The starting design was a 116-residue nanobody directed at a putative reverse transcriptase-like protein from a viral metagenome.

Target sequence: MEVWIDGSTTVVCVVIDGFKPVVQAADGTRRVTNNEGEYYALIHALKELVSLGMCDQAIDIMSDSELMVRQINGQYQIRNERLRALHQEATRLLGLFRRVELKHIPRERNEAGVILERGYK

Starting nanobody: QVQLVESGGGLVRTGGSLRLSCAASGSIFSIYVFKWYRQAPGLQREWIATINIYGIVNYASSVEGRFTGSRENEETVYLYLNNLEPEDTAVYYCEVITLTDYKKYWGQGTQVTVSS

Predicted starting complex, target first:
């Protein structure tokens, strides 16, 4: 099962293969950094997959955020407190799943990013 | 705090059928994703089925076509075990994931024994 995610300073987009795209607020109370927005996109995607009962499926999540992908895969340390809190929540949610791979893809191939650029900043 | 009670286990002959149930109790207004697992003696716990918030069921390939999950209501699900074989002998467990805080809770299990 393939999933595309992208986040901005205000909104996130989640595209689950076979479902309509979902656009929603990143934090919902304030603007965030672009890096925080990418983590909110991941968190929202994982929560949607749980509600759909997809925790035991093999899932590939595609992101154009190389930083977040490397941080989630344990390749980078995180020093920013807000970003570390988001990373901890994302990692906790990943623990609900049997198999998830977070993969870096070029921006041009990110369907979620296309949706956000058409109407959201 | 969520409590889970599985029931409906027992002794049945090969080719027989059973209905297992799982009832969740705890927080008012909790929304649950239900999962069924089983564990035979000396083996690792095996995922069987997941019943999502809409009552849609995903099955492990090992039981697809023989086992049927259903959702009675927001707090109760069933697992219908058909055409049982001795290899289906196990303790059957219910797990929930709560959508309020994404935490997991397990029941104590119900024994299913399939005799020749």
């Amino acid at each position: 099962m393939e999933v595309w995610i992208d986040g901005s300073t205000t909104v996130v987009c989640v595209v689950i293969d076979g479902f309509k795209p979902v656009v929603q607020a990143a934090d919902g109370t304030r603007r965030v950094t672009n890096n925080e927005g990418e983590y909110y996109a991941l968190i929202h995607a994982l929560k949607e997959l749980v509600s759909l009962g997809m925790c035991d499926q093999a899932i590939d999540i595609m992101s154009d955020s190389e930083l977040m992908v490397r941080q989630i895969n344990g390749q980078y340390q995180i020093r920013n407190e807000r970003l570390r809190a988001l990373h901890q929540e994302a990692t906790r949610l990943l623990g609900l799943f049997r198999r998830v791979e977070l993969k870096h893809i070029p921006r041009e191939r990110n369907e979620a990013g296309v949706i956000l650029e058409r109407g959201y900043k | 705090q969520v409590q889970l009670v599985e029931s409906g286990g027992g002794l049945v002959r090969t080719g027989g059928s059973l209905r297992l149930s799982c009832a969740a109790s705890g927080s008012i207004f909790s929304i649950y994703v239900f999962k069924w697992y089983r564990q035979a003696p000396g083996l690792q716990r095996e995922w069987i089925a997941t019943i999502n918030i809409y009552g849609i069921v995903n099955y492990a390939s090992s039981v697809e076509g023989r086992f049927t999950g259903s959702r009675e209501n927001e707090e109760t699900v069933y697992l219908y075990l058909n055409n049982l074989e001795p290899e289906d002998t196990a303790v059957y467990y219910c797990e929930v994931i709560t959508l309020t805080d994404y935490k997991k809770y397990w029941g104590q299990g119900t024994q299913v024994t399939v005799s020749s």

Residues are numbered sequentially along each chain, not by an antibody scheme. All structures and effects on binding were computed from predicted complexes, not measured.

The nanobody sat across two target helices and neighbouring loop residues. Its K35 formed a salt bridge with target D56, which also took hydrogen bonds from framework W47 and CDR2's T50. The rest of CDR2 met target S51, L52 and G53, while CDR3 lay against target K47, V50, S51, R92, L93 and L96.

## Variant 1: N52I

For binding to the target, N52I was predicted to be highly detrimental. In CDR2, N52 had rested against target L52 and hydrogen-bonded to its backbone. Isoleucine has no polar group for such a bond, which may explain why the variant could not be placed reliably.

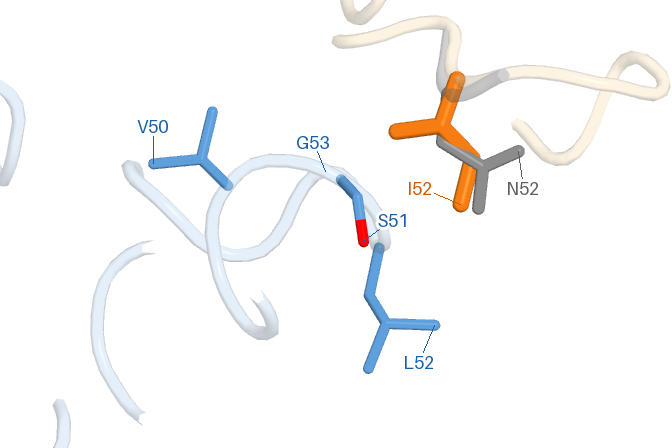
N52I laid onto the earlier pose near target V50 to G53, with the old side chain gray, the new one orange and target residues blue. The close-ups each come from a single predicted structure, whose polar contacts are dashed; a bond that most other predictions lack is treated as absent in the text.

## Variant 2: I97F

In the I97F variant, the binder's predicted hold was much weaker. CDR3's I97 had made a hydrophobic contact with target V50, and with phenylalanine no dependable pose emerged. The ring is also nonpolar, so size or shape was the likelier problem.

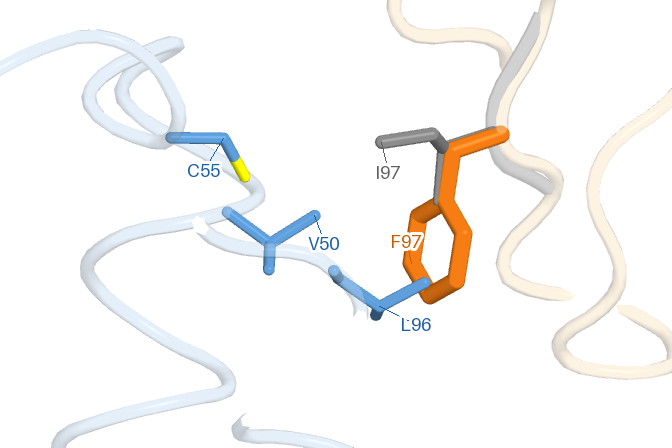
I97F on the earlier pose, beside target V50, C55 and L96.

## Variant 3: I53N

For the I53N variant, the interface was predicted to bind better. CDR2's I53 had pressed against target S51, whereas asparagine only grazed it, and binder Y102 lost its contact with target L96. These changes do not explain the gain, though a polar residue may suit the serine's surroundings. This became the working design.

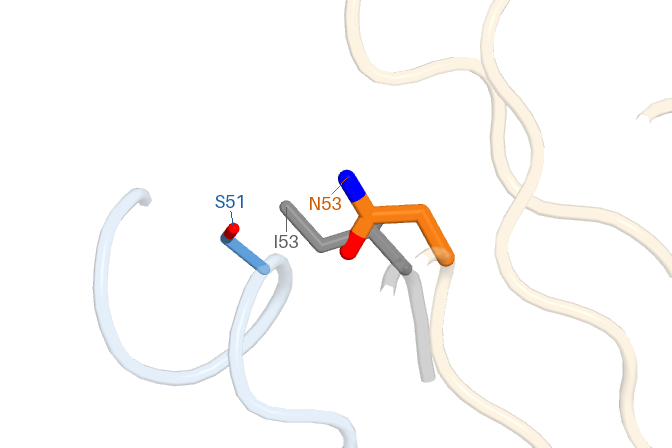
I53N beside target S51.

## Variant 4: V33L and Y102V

The V33L, Y102V variant was a far weaker predicted binder than the working design. CDR1's V33 had only brushed the target, but CDR3's Y102 had spread across target K47, V50 and L93, with a backbone hydrogen bond to R92. The new pose was uncertain. Valine probably could not cover that surface, although V33L may also have contributed.

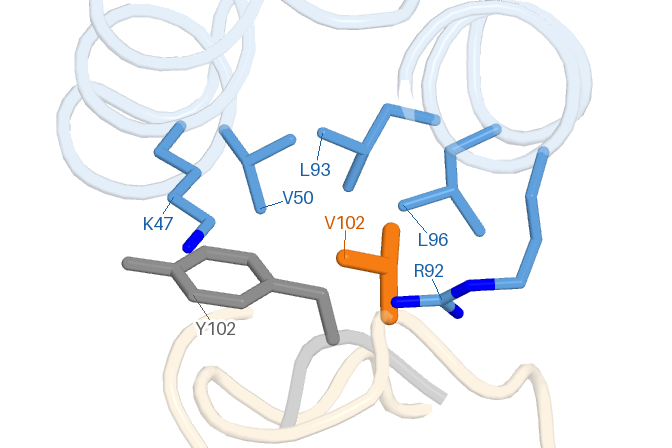
Y102V on the earlier pose, among target K47, V50, R92, L93 and L96.

## Variant 5: V33Y and K35H

Against the target, V33Y with K35H was predicted to perform far worse than the working design. The nanobody adopted a different pose: Y33 hydrogen-bonded to target E48, and H35 to the backbone of target S51. The salt bridge to target D56 was gone, and histidine, shorter than lysine and mostly uncharged, is a poor substitute there. New contacts need not mean a better interface.

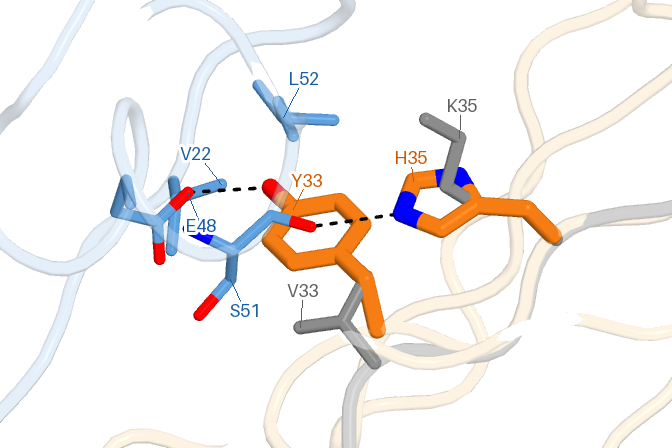
V33Y and K35H near target V22, E48, S51 and L52, with the old binder laid onto the new pose.

## Variant 6: K35I and D101R

K35I and D101R together sent predicted binding sharply down. No reliable pose remained. Isoleucine removed the positive partner of target D56, while arginine added positive charge where CDR3's D101 had made a backbone hydrogen bond to target R92. Either change could have been unfavorable.

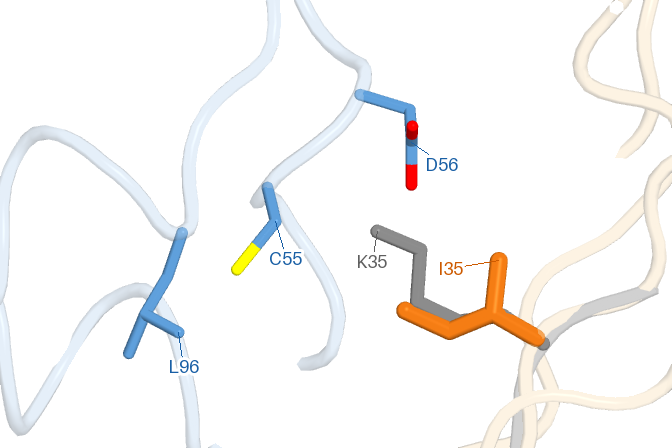
K35I on the earlier pose, near target C55, D56 and L96.

## Variant 7: L99H and K104S

L99H with K104S was computed to be very detrimental to binding. In CDR3, L99 had leaned on target V50 and S51, and K104 on target L96. Both swaps removed aliphatic surface, perhaps explaining why the complex could not be modelled with confidence.

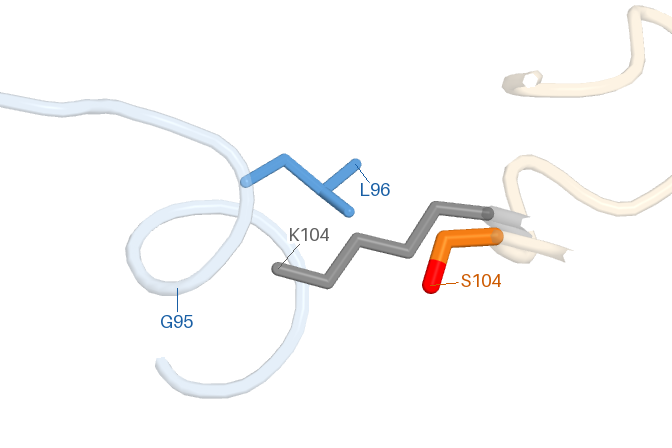
K104S near target G95 and L96.

## Variant 8: I28P and K104R

With I28P and K104R, the binder's predicted hold was stronger. Arginine kept the contact with target L96 and added a hydrogen bond to the backbone of target G95, although binder Y37 lost one to target D56. Position 28 in CDR1 had no consistent contact either way. Arginine's longer reach is a plausible explanation, but proline may have helped by stiffening its loop. Both swaps joined the working design.

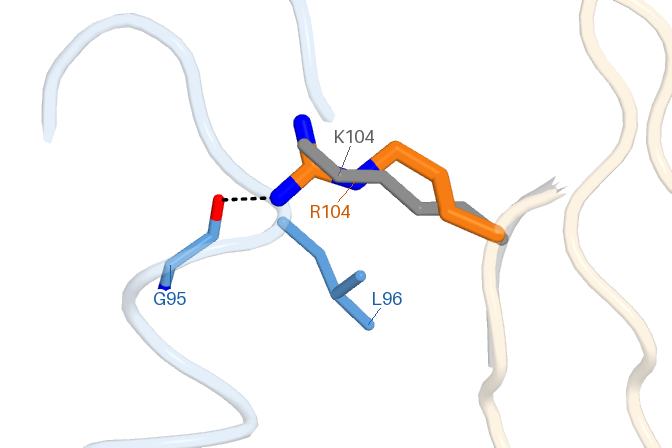
K104R beside target G95 and L96.

## Variant 9: T50S and N52R

The T50S, N52R interface was predicted to bind far worse. Binder T50 had touched target G53 and hydrogen-bonded to D56, while binder N52 had bonded to the backbone of target L52. Serine keeps the hydroxyl but loses a methyl, and arginine may have been too long for asparagine's place. With the pose unresolved, neither could be singled out.

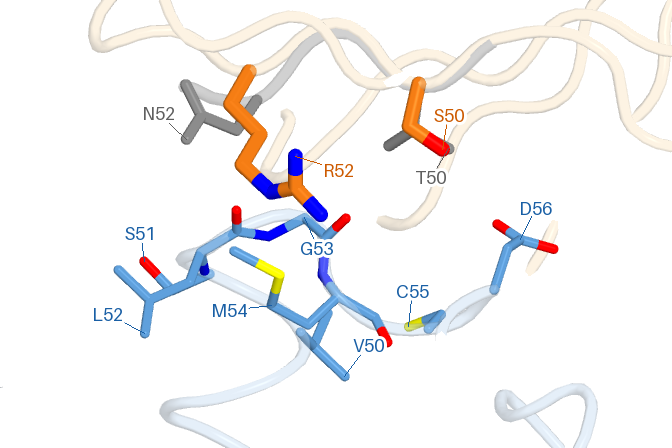
T50S and N52R on the earlier pose, along target V50 to D56.

## Variant 10: Y102V and R104L

Y102V with R104L gave a much weaker predicted binder, with no trustworthy pose. Valine again replaced the ring that covered target K47, V50 and L93, and leucine's side chain could not supply arginine's hydrogen bond to target G95. CDR3 probably lost its grip at both positions.

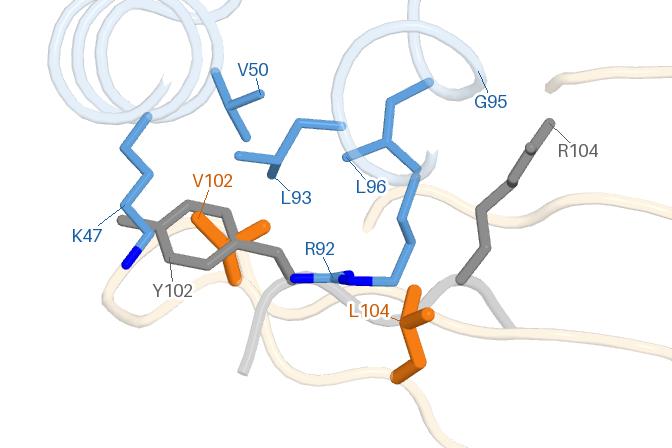
Y102V and R104L near target K47, V50, R92, L93, G95 and L96.

## Variant 11: I31R and K103E

The I31R, K103E variant was predicted to outperform the working design. CDR3's K103 had skimmed target R92, a like charge, whereas glutamate formed a salt bridge with it. Binder V33 gained contact with target S51, and N53 a backbone-to-backbone hydrogen bond with it. Binder N58 and L99 lost contacts with target G53 and V50, respectively. Position 31 in CDR1 never engaged the target steadily, so the charge reversal is the likelier cause, though it was not tested alone. Both swaps were carried forward.

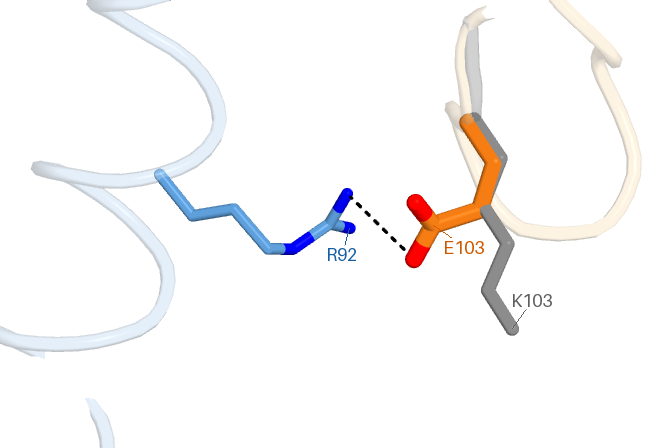
K103E beside target R92.

## Variant 12: L99N and Y102H

L99N and Y102H took predicted binding far below the working design's. Binder L99 had rested on target S51, and Y102 on target K47, V50 and L93. Both replacements were smaller and more polar, probably offering too little nonpolar surface, and the pose became uncertain.

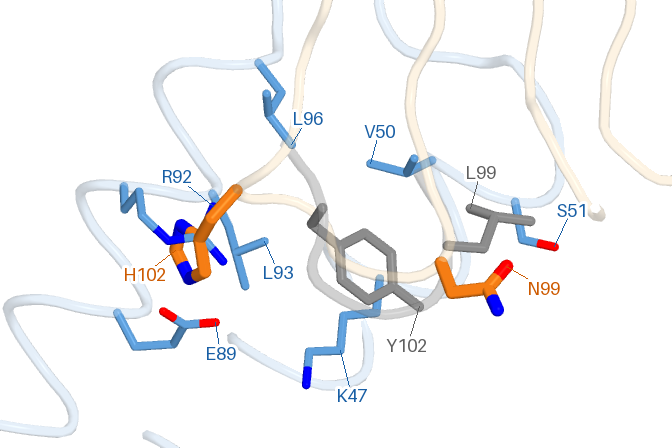
L99N and Y102H on the earlier pose, near target K47, V50, S51, E89, R92, L93 and L96.

## Variant 13: D101E

For predicted binding, D101E was about neutral. The backbone hydrogen bond to target R92 survived, as suits a contact that does not use the side chain. Binder E103 lost its salt bridge to that arginine without an evident penalty, a caution against crediting the bridge too heavily. The working design kept D101.

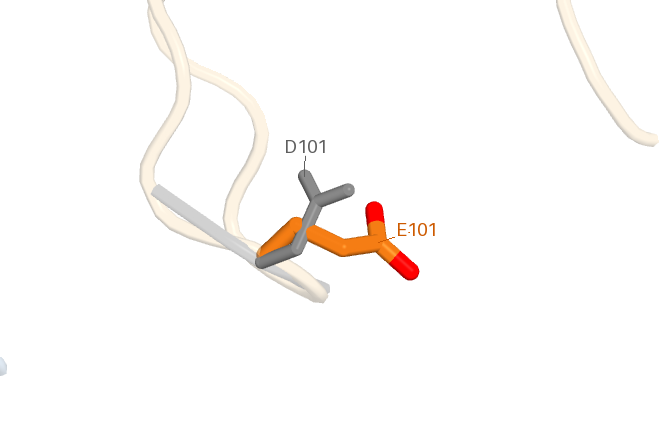
D101E, with no target residue close enough to be drawn.

## Variant 14: T50I and Y54T

With T50I and Y54T, the predicted hold was weaker. Isoleucine touched target G53 and D56 but lacked threonine's hydrogen bond to the aspartate, and CDR2 position 54 lost its light contact with target S51 and L52. Binder W47 and N53 also lost their hydrogen bonds to target D56 and S51, while N58 regained one to target G53. Depriving a carboxylate of two donors was plausibly the main cost.

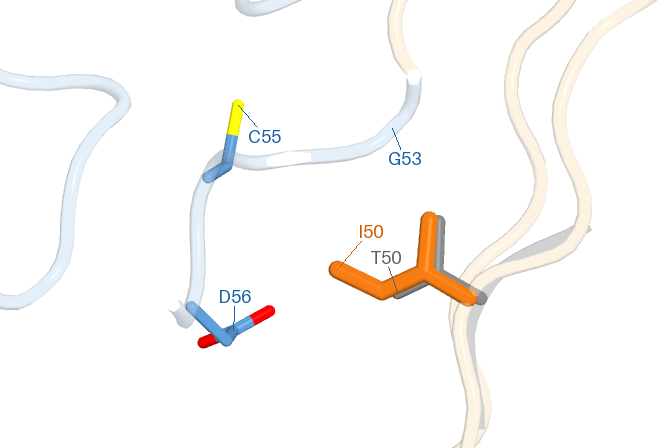
T50I near target G53, C55 and D56.

## Variant 15: L99T

The L99T interface was predicted to bind worse. Leucine had sat against target S51, which the shorter threonine scarcely reached. This single swap suggests that nonpolar reach mattered here, consistent with the histidine and asparagine variants.

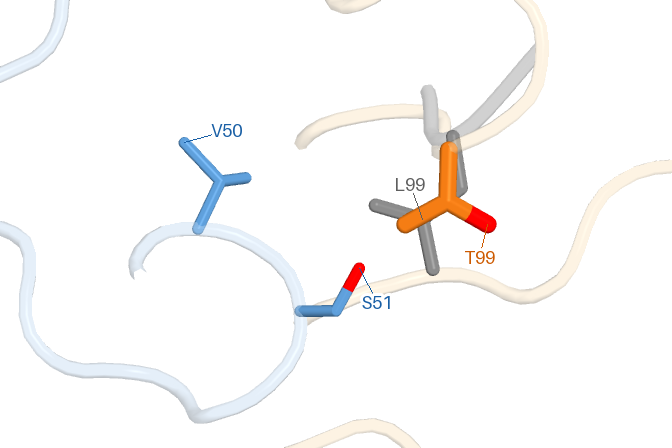
L99T near target V50 and S51.

## Variant 16: I97M and Y102Q

I97M with Y102Q made a far weaker predicted binder that could not be positioned reliably. Binder I97 and Y102 had both contacted target V50. Flexible methionine and polar glutamine may have matched this patch less well than a compact branched chain and a broad ring.

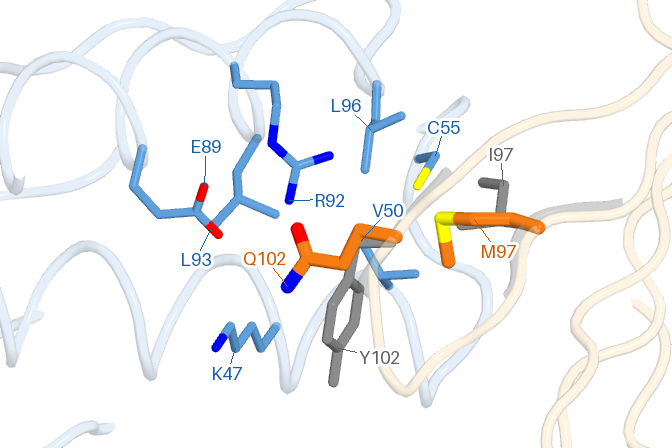
I97M and Y102Q on the earlier pose, near target K47, V50, C55, E89, R92, L93 and L96.

## What the target favors

The best design was variant 11, carrying I28P, I31R, I53N, K103E and K104R. It was predicted to bind far better than the start, with a confidently modelled interface.

Final nanobody: QVQLVESGGGLVRTGGSLRLSCAASGSPFSRYVFKWYRQAPGLQREWIATINNYGIVNYASSVEGRFTGSRENEETVYLYLNNLEPEDTAVYYCEVITLTDYERYWGQGTQVTVSS

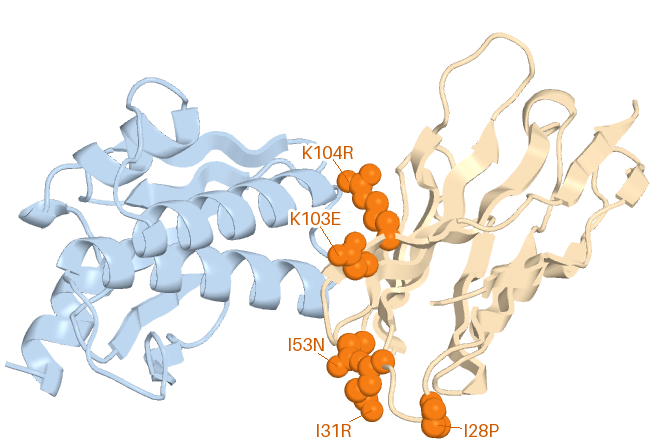
The final complex, with the target pale blue, the binder pale orange and side chains differing from the start as orange spheres.

The predictions favored surrounding target D56 with a positive charge and hydrogen-bond donors, supplied by binder K35, W47 and T50. Along the backbone of target S51 and L52, they favored asparagine at binder positions 52 and 53. Over target K47, V50, S51 and L93, they favored the nonpolar surface of binder I97, L99 and Y102, although Y102 was only ever changed alongside another residue.

Binder E103 opposite target R92, and R104 beside target G95 and L96, each came with a predicted gain, though neither was isolated. Position 101 accepted either acidic residue.

The predictions argued against removing the partners of target D56, replacing binder N52, putting a ring at binder position 97, or using smaller or more polar side chains at binder positions 99 and 102.